Q: The target is a VapC family toxin from a type II toxin-antitoxin system of Desulfobacter, and the binder is an antibody Fv.

Target: MIFLDTCALLYYAFERKQLSFTATRKIEENDGFLISSISIWEIGIKIKKGKLNIPISLQEFISKLHQVHHFYILSIDEKIWMDSLNLVWDHRDPADRVIVASAGANHMELLTSDRIILDFYFKAVW

Starting design: VH: QVQLVESGPGRVKPSQTLSLTCTVSGDSVSNADNQWNWIRQPAGKELEWIGRINHRGYTLYNPSLKSRVTISVDRSKNEFSLTLNSVTAADTAVYFCGRLNPDTGLDYWGQGTLVTVSS VL: AIQMTQSPSTLSASVGDRVTITCRASQDVYKFLAWYQQKPGKAPKLLIYDADNLASGVPTRFSGSGSGTEFTLTISSLQPDDFASYYCQQDYGAITFGRGTKVEIK

Computed backbone of the complex, before any changes:
Amino acid sequence: MIFLDTCALLYYAFERKQLSFTATRKIEENDGFLISSISIWEIGIKIKKGKLNIPISLQEFISKLHQVHHFYILSIDEKIWMDSLNLVWDHRDPADRVIVASAGANHMELLTSDRIILDFYFKAVW
Amino acid sequence: QVQLVESGPGRVKPSQTLSLTCTVSGDSVSNADNQWNWIRQPAGKELEWIGRINHRGYTLYNPSLKSRVTISVDRSKNEFSLTLNSVTAADTAVYFCGRLNPDTGLDYWGQGTLVTVSS
Amino acid sequence: AIQMTQSPSTLSASVGDRVTITCRASQDVYKFLAWYQQKPGKAPKLLIYDADNLASGVPTRFSGSGSGTEFTLTISSLQPDDFASYYCQQDYGAITFGRGTKVEIK
Repeated sequence: MIFLDTCALLYYAFERKQLSFTATRKIEENDGFLISSISIWEIGIKIKKGKLNIPISLQEFISKLHQVHHFYILSIDEKIWMDSLNLVWDHRDPADRVIVASAGANHMELLTSDRIILDFYFKAVW
Repeated sequence: QVQLVESGPGRVKPSQTLSLTCTVSGDSVSNADNQWNWIRQPAGKELEWIGRINHRGYTLYNPSLKSRVTISVDRSKNEFSLTLNSVTAADTAVYFCGRLNPDTGLDYWGQGTLVTVSS
Repeated sequence: AIQMTQSPSTLSASVGDRVTITCRASQDVYKFLAWYQQKPGKAPKLLIYDADNLASGVPTRFSGSGSGTEFTLTISSLQPDDFASYYCQQDYGAITFGRGTKVEIK
């Protein structure tokens, strides 16, 4: 199982050529995927702001994700919110903090192209 | 077999710059899975992590040392290096390099090199 | 920084004894906890990774347990080769080590 951040999810779903060699290998080596439900919120906000265009509706995208074999969307409970606040990390982006806390709580590799995440979380790969 | 070997001067004068190199064999500093670390241990004291660097050159430093530390990688020589500025006697320690693997942690260490900061 | 509190600082034991060393993290580090053995003049050697996984080549008398903030290293039957210092280490973000536990002959 490998965790995806929001950008890695979008690359995997719509822009496979943007995946690094390492990211492609990690996807092939893993039998399933996890994302935080905060990635749904991030995608939705970017679409509303005109910062992101995808070829299907957000609802259709989520429906297709549920059809992927061993693909899981994790809810964010009170513990994950508190853990995200308590990260010893000066990066302020709430979505990144929740994603890192969620990947850590599940002891998982995290697929991300974000340098700030790659610096902090040693199981982060790209 | 993976092997890490520290090299550099055994003595550095106060206020000068400490520079060390770790030579890697049996693995590549360009390996995307692993991160390359510096750790030190003053005589009879605790291990202190200094920082790490990944295959892309991204670094994370111990906050207490961050203002004085630079870690870099030389892919052509398969090495990574430590620079510590403005040293004092408190920087006297055995310096180790180490490989951080995402599955097993700090699984390979160099033998260590003693660096003494003295006039 | 995440502080690692290790106890005891020194432990006297005899060959054959069951030895237990504890490590407490100042915040949740999940299973991002490793244990190391260090002999004088030598580099640390990895014993346990991810709180409870035995590293390759490490005798099965060594075991780790715990998650979150509380962790234990156990040596089920102490051997002459096991008189050394032991360190816990977390790697959730910036790495920190415990202060060590010296295991001495009684």

With residues numbered sequentially along each chain, and HC and LC marking the antibody's heavy and light chains, how does this design sit?

A: It centres on target Phe122, which is surrounded by HC Gln35, Leu100 and Pro102 and LC Phe32 and Asp91. LC Tyr30 and Tyr92 lie against the target helix carrying Gly104, while HC Asp33 pairs with target Arg25 and Lys26. All structures and outcomes here come from computation, with nothing measured by experiment.

Q: What does LC K31W, in CDR-L1, do?

A: The mutant scores far below the starting design, which remains the parent. LC Lys31 only grazes target His107, and with tryptophan the model cannot place the antibody reliably. So slight a contact does not explain the drop.

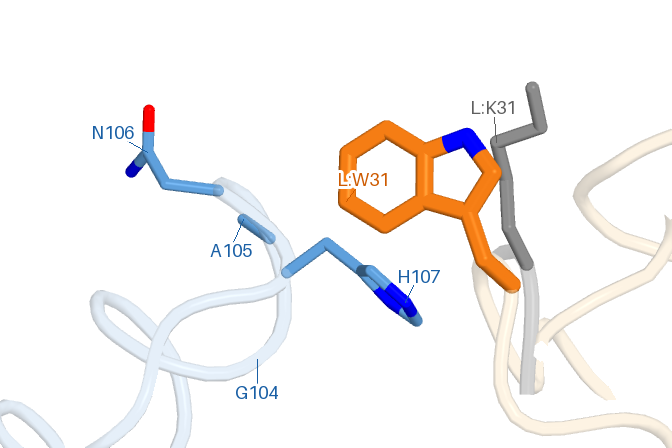
LC K31W beside target Ala105 and His107, with the old side chain gray, the new one orange and target residues blue. In every panel, a dashed line is a polar contact in that particular model; the text follows the consensus of the predictions, so the two can differ.

Q: And HC R52T with HC P102E?

A: This pair is far less likely to bind, by the model. In the parent, HC Arg52 hydrogen-bonds to the backbone of target Phe120, and HC Pro102 rests on target Phe122 and Lys123. The mutant has no dependable pose. Threonine may be too short, or glutamate too polar, but the effects cannot be separated.

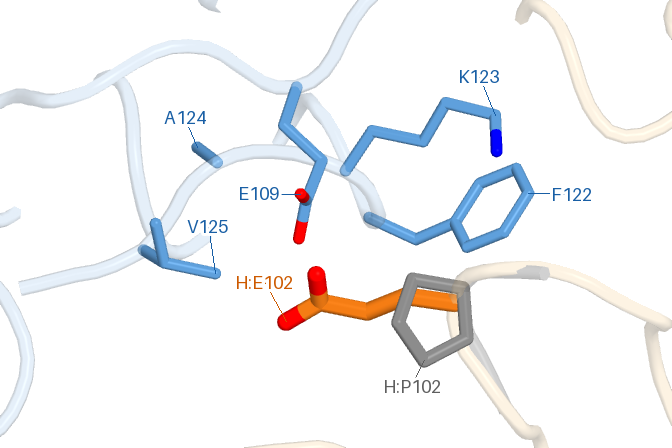
HC P102E, laid onto the parent's pose, near target Glu109, Phe122 and Lys123.

Q: How about LC K31F with LC G93K?

A: It falls far below the parent. LC Lys31 and Gly93 merely brush target His107 and Phe120, respectively. Bulkier side chains might crowd these edges, though no trustworthy pose emerges to show it.

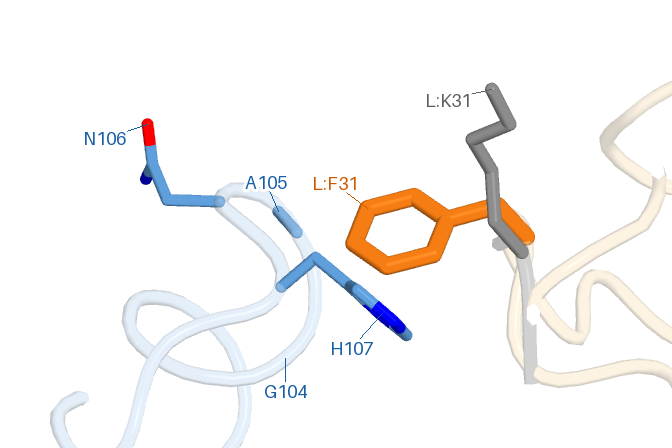
LC K31F, overlaid on the parent's pose, near target Ala105 and His107.

Q: What about HC R56K with HC D103S?

A: Binding is less likely, by the model. HC Arg56 skims target Ser20 and Trp126, and HC Asp103 skims target Lys123. The mutant's placement is uncertain, and these faint contacts offer no clear cause.

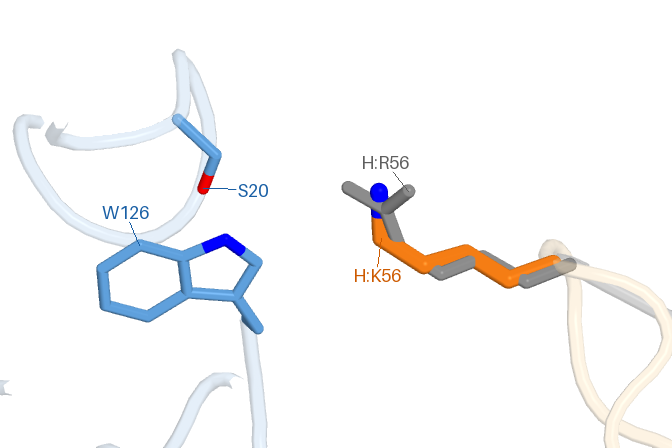
HC R56K with target Ser20 and Trp126.

Q: What comes of HC L60N with LC Y92V?

A: The mutant scores far below the parent, with no reliable pose. HC Leu60 normally lies against target Asp119. LC Tyr92, in CDR-L3, fits among target Leu87, Gly104 and Tyr121 and hydrogen-bonds to the target's Val100 backbone. Valine probably cannot span that space, although either substitution could be responsible.

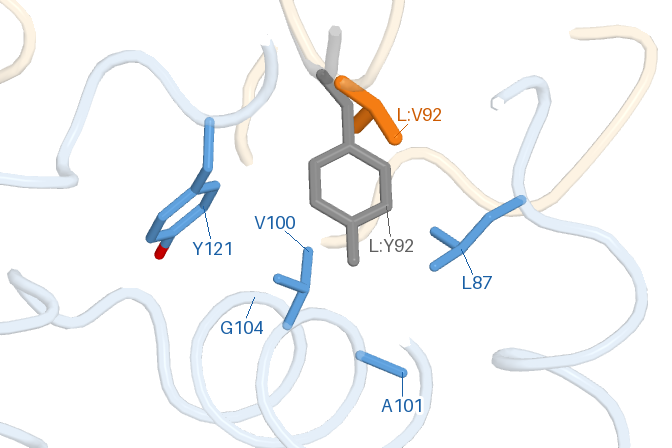
LC Y92V, laid onto the parent's pose, among target Leu87, Val100 and Tyr121.

Q: And HC L60T with LC Y92N?

A: By the model, it is far less likely to bind. Small polar side chains replace the leucine beside target Asp119 and the ring beside target Tyr121, and no convincing complex forms. Lost nonpolar surface at either site is a plausible cause.

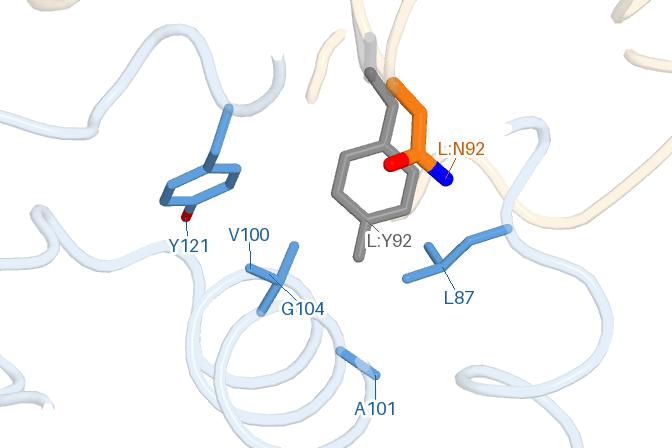
LC Y92N among target Leu87, Gly104 and Tyr121.

Q: What happens with HC Q35K and HC P102L?

A: This mutant scores far above the parent, and both substitutions carry forward. HC Lys35 keeps glutamine's packing and backbone hydrogen bond at target Phe122 and also reaches the backbone of target Ala124. Lysine's long chain and charged tip suit exposed carbonyls. HC Leu102, in CDR-H3, still touches target Phe122 and keeps the backbone hydrogen bond to target Lys123, but trades packing on that lysine for target Glu109. The gain comes despite HC Asp103 now lying near the like-charged Glu109, and neither substitution can take sole credit.

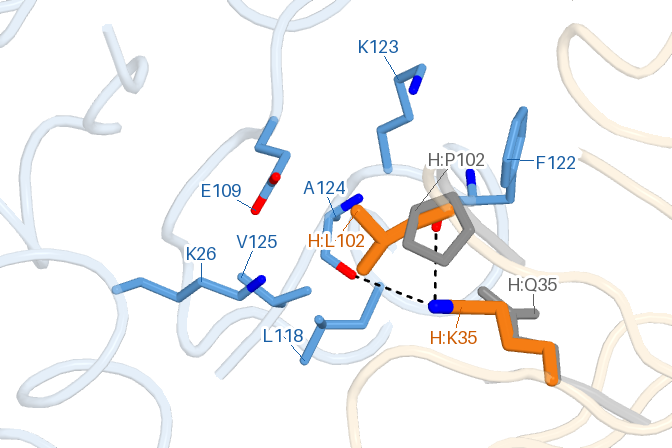
HC P102L and HC Q35K with target Glu109, Phe122, Lys123 and Ala124.

Q: How does LC K31W fare on this new parent?

A: It scores far below it. The glancing contact of LC Lys31 with target His107 again gives way to an unresolved pose, so the HC changes do not make tryptophan acceptable.

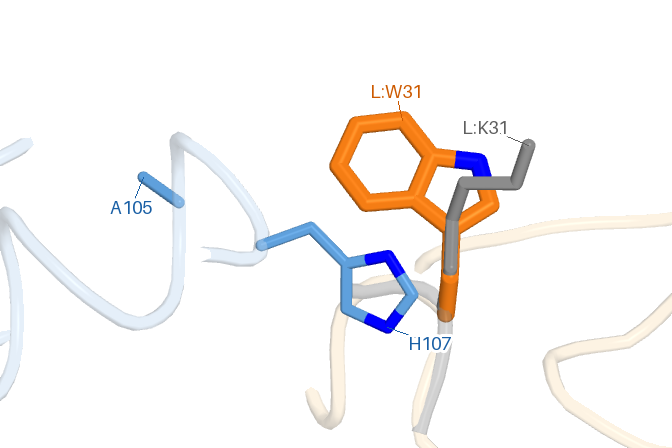
LC K31W near target Ala105 and His107.

Q: What if HC L60Y accompanies LC K31W?

A: The model finds this less likely to bind than the parent. HC Tyr60 adds target Phe120 to leucine's contact with target Asp119, LC Trp31 leans on target His107, and HC Leu102 shifts from target Glu109 to Val125. These contacts do not account for the decline.

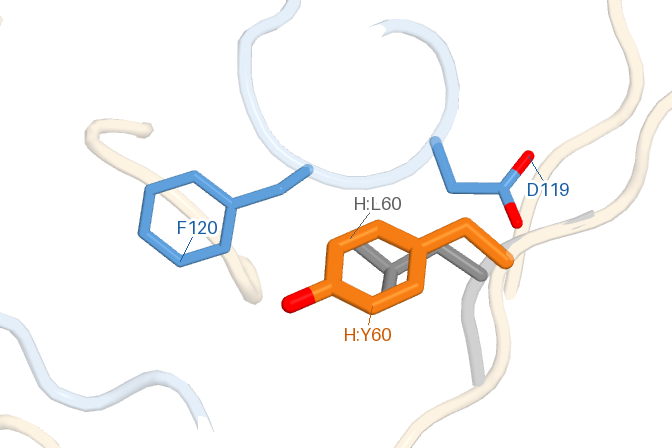
HC L60Y beside target Asp119 and Phe120.

Q: And HC L60I alone, in CDR-H2?

A: It lands far below the parent. HC Leu60 rests on target Asp119, whereas isoleucine leaves the pose in doubt. As the two are equal in size, branching next to the backbone may be the difficulty.

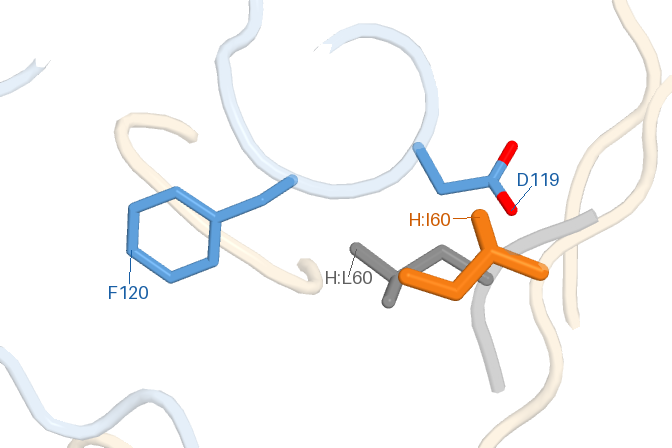
HC L60I beside target Asp119 and Phe120.

Q: What does HC D33G do in CDR-H1?

A: It makes binding less likely, by the model. HC Asp33 forms salt bridges with Arg25 and Lys26 on a target helix, while glycine holds no lasting contact. That positive patch seems to want an acidic partner.

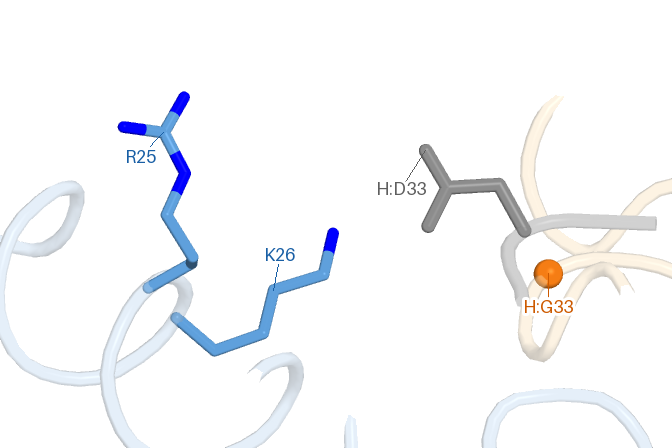
HC D33G facing target Arg25 and Lys26.

Q: How about LC Y30M?

A: It scores about level with the parent, which is retained. LC Met30 still lies against target Asp83 and Ala105, but lacks tyrosine's hydrogen bond to that aspartate and its contact with target Gly104. LC Tyr92 also loses its bond to target Val100. Nonpolar packing may be most of what this position needs.

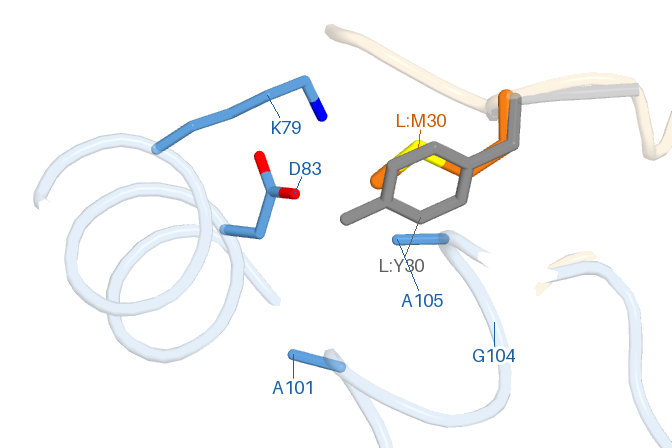
LC Y30M with target Asp83, Gly104 and Ala105.

Q: And HC L60Y by itself?

A: It scores above the parent and takes its place. HC Tyr60 covers target Phe120 as well as Asp119, and HC Leu102 picks up target Val125. The aromatic ring probably reaches surface that leucine cannot. This also points to LC K31W as the liability when the two are paired.

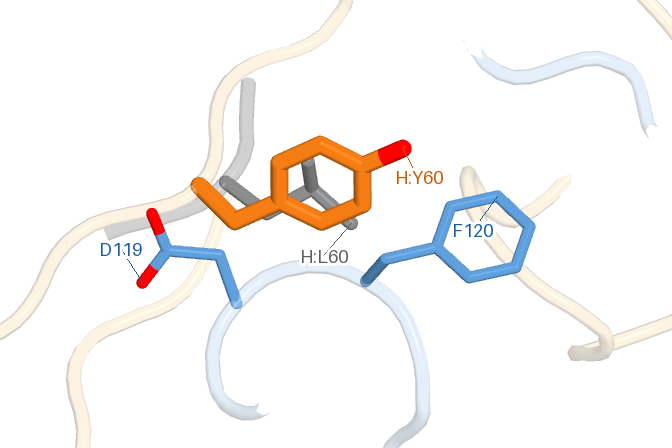
HC L60Y with target Asp119 and Phe120.

Q: What follows from HC Y58T with HC L102Y?

A: The mutant is far less likely to bind, by the model. HC Tyr58 lies on target Arg115 and Leu118, whereas threonine meets only target Asp119. HC Tyr102 keeps the backbone bond to target Lys123 but packs against target Glu109 instead of Phe122, Lys123 and Val125. HC Lys35 stops packing on target Phe122, and HC Arg56 loses the hold it has on target Trp126 in this parent. A new salt bridge from LC Asp50 to target Lys123 apparently cannot compensate.

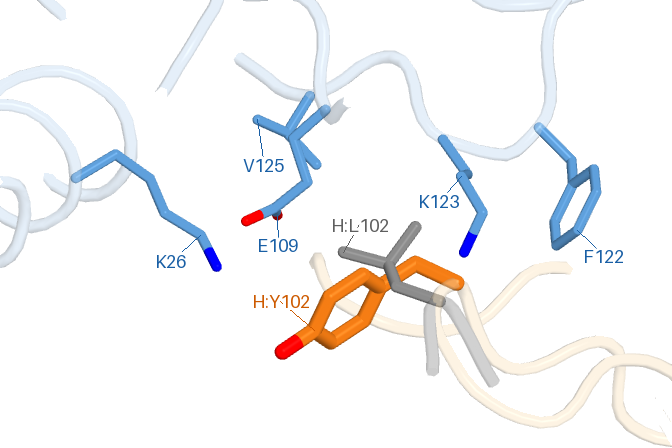
HC L102Y near target Glu109, Phe122, Lys123 and Val125.

Q: What about LC K31W with LC Y92M?

A: That scores far below the parent. It alters both the light touch on target His107 and the snug fit against target Leu87, Gly104 and Tyr121, and no credible pose shows what replaces them.

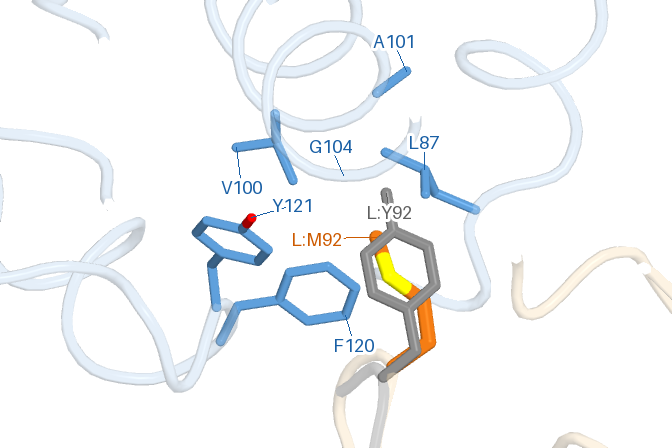
LC Y92M among target Leu87, Gly104 and Tyr121.

Q: And LC N53K with LC Y92M?

A: Binding becomes less likely, by the model. LC position 53, in CDR-L2, makes no persistent contact as either residue. LC Met92 keeps only target Tyr121, and HC Lys35 loses its bond to the backbone of target Ala124.

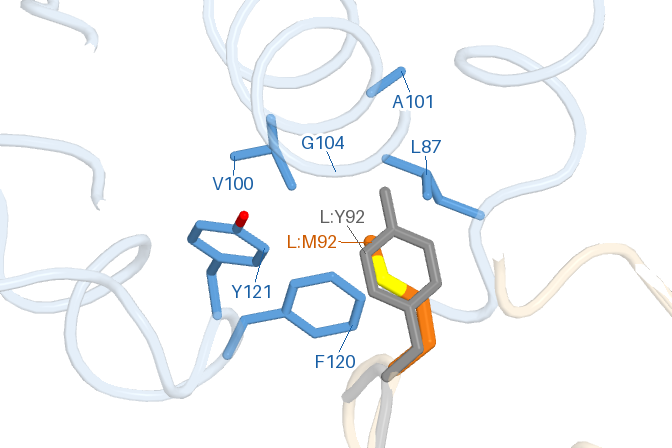
LC Y92M near target Val100, Phe120 and Tyr121.

Q: What does LC Y92M do alone?

A: It scores below the parent, so methionine is enough to cause a drop. LC Met92 touches target Phe120 and Tyr121 but gives up target Leu87, Gly104 and the Val100 hydrogen bond, and HC Lys35 again loses target Ala124. A flexible chain seems a poor stand-in for tyrosine's broad ring.

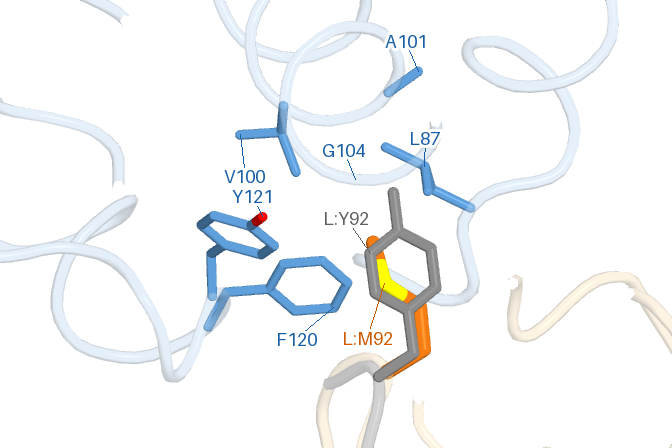
LC Y92M with target Leu87, Val100, Phe120 and Tyr121.

Q: Which design is best overall?

A: The one carrying HC Q35K, L60Y and P102L. It scores far above the start, and its interface is confidently predicted.

Final design: VH: QVQLVESGPGRVKPSQTLSLTCTVSGDSVSNADNKWNWIRQPAGKELEWIGRINHRGYTYYNPSLKSRVTISVDRSKNEFSLTLNSVTAADTAVYFCGRLNLDTGLDYWGQGTLVTVSS VL: AIQMTQSPSTLSASVGDRVTITCRASQDVYKFLAWYQQKPGKAPKLLIYDADNLASGVPTRFSGSGSGTEFTLTISSLQPDDFASYYCQQDYGAITFGRGTKVEIK

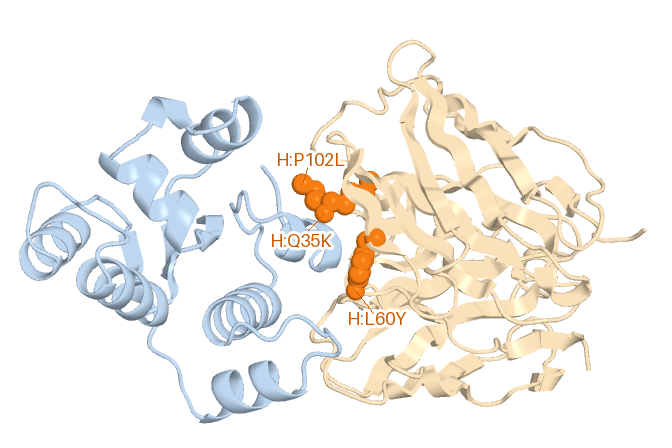
The whole final complex, with the target pale blue, the binder pale orange and the side chains of HC Q35K, L60Y and P102L as orange spheres.

Q: What does this target want from a binder?

A: The predictions favor enclosing target Phe122 and offering hydrogen bonds to the backbone around it. HC Lys35 and Leu102 do this as a pair, with the lysine reaching target Leu118, Tyr121, Phe122 and Ala124 in the final design. They also favor tyrosine at HC 60 over target Asp119 and Phe120, tyrosine at LC 92 between target Leu87 and Tyr121, and an acid at HC 33 facing target Arg25 and Lys26. LC 30 accepts tyrosine or methionine.

They disfavor tryptophan at LC 31, isoleucine at HC 60, glycine at HC 33 and smaller side chains at LC 92. HC Arg52 and Tyr58 look worth keeping too, though the evidence for them comes only from paired substitutions.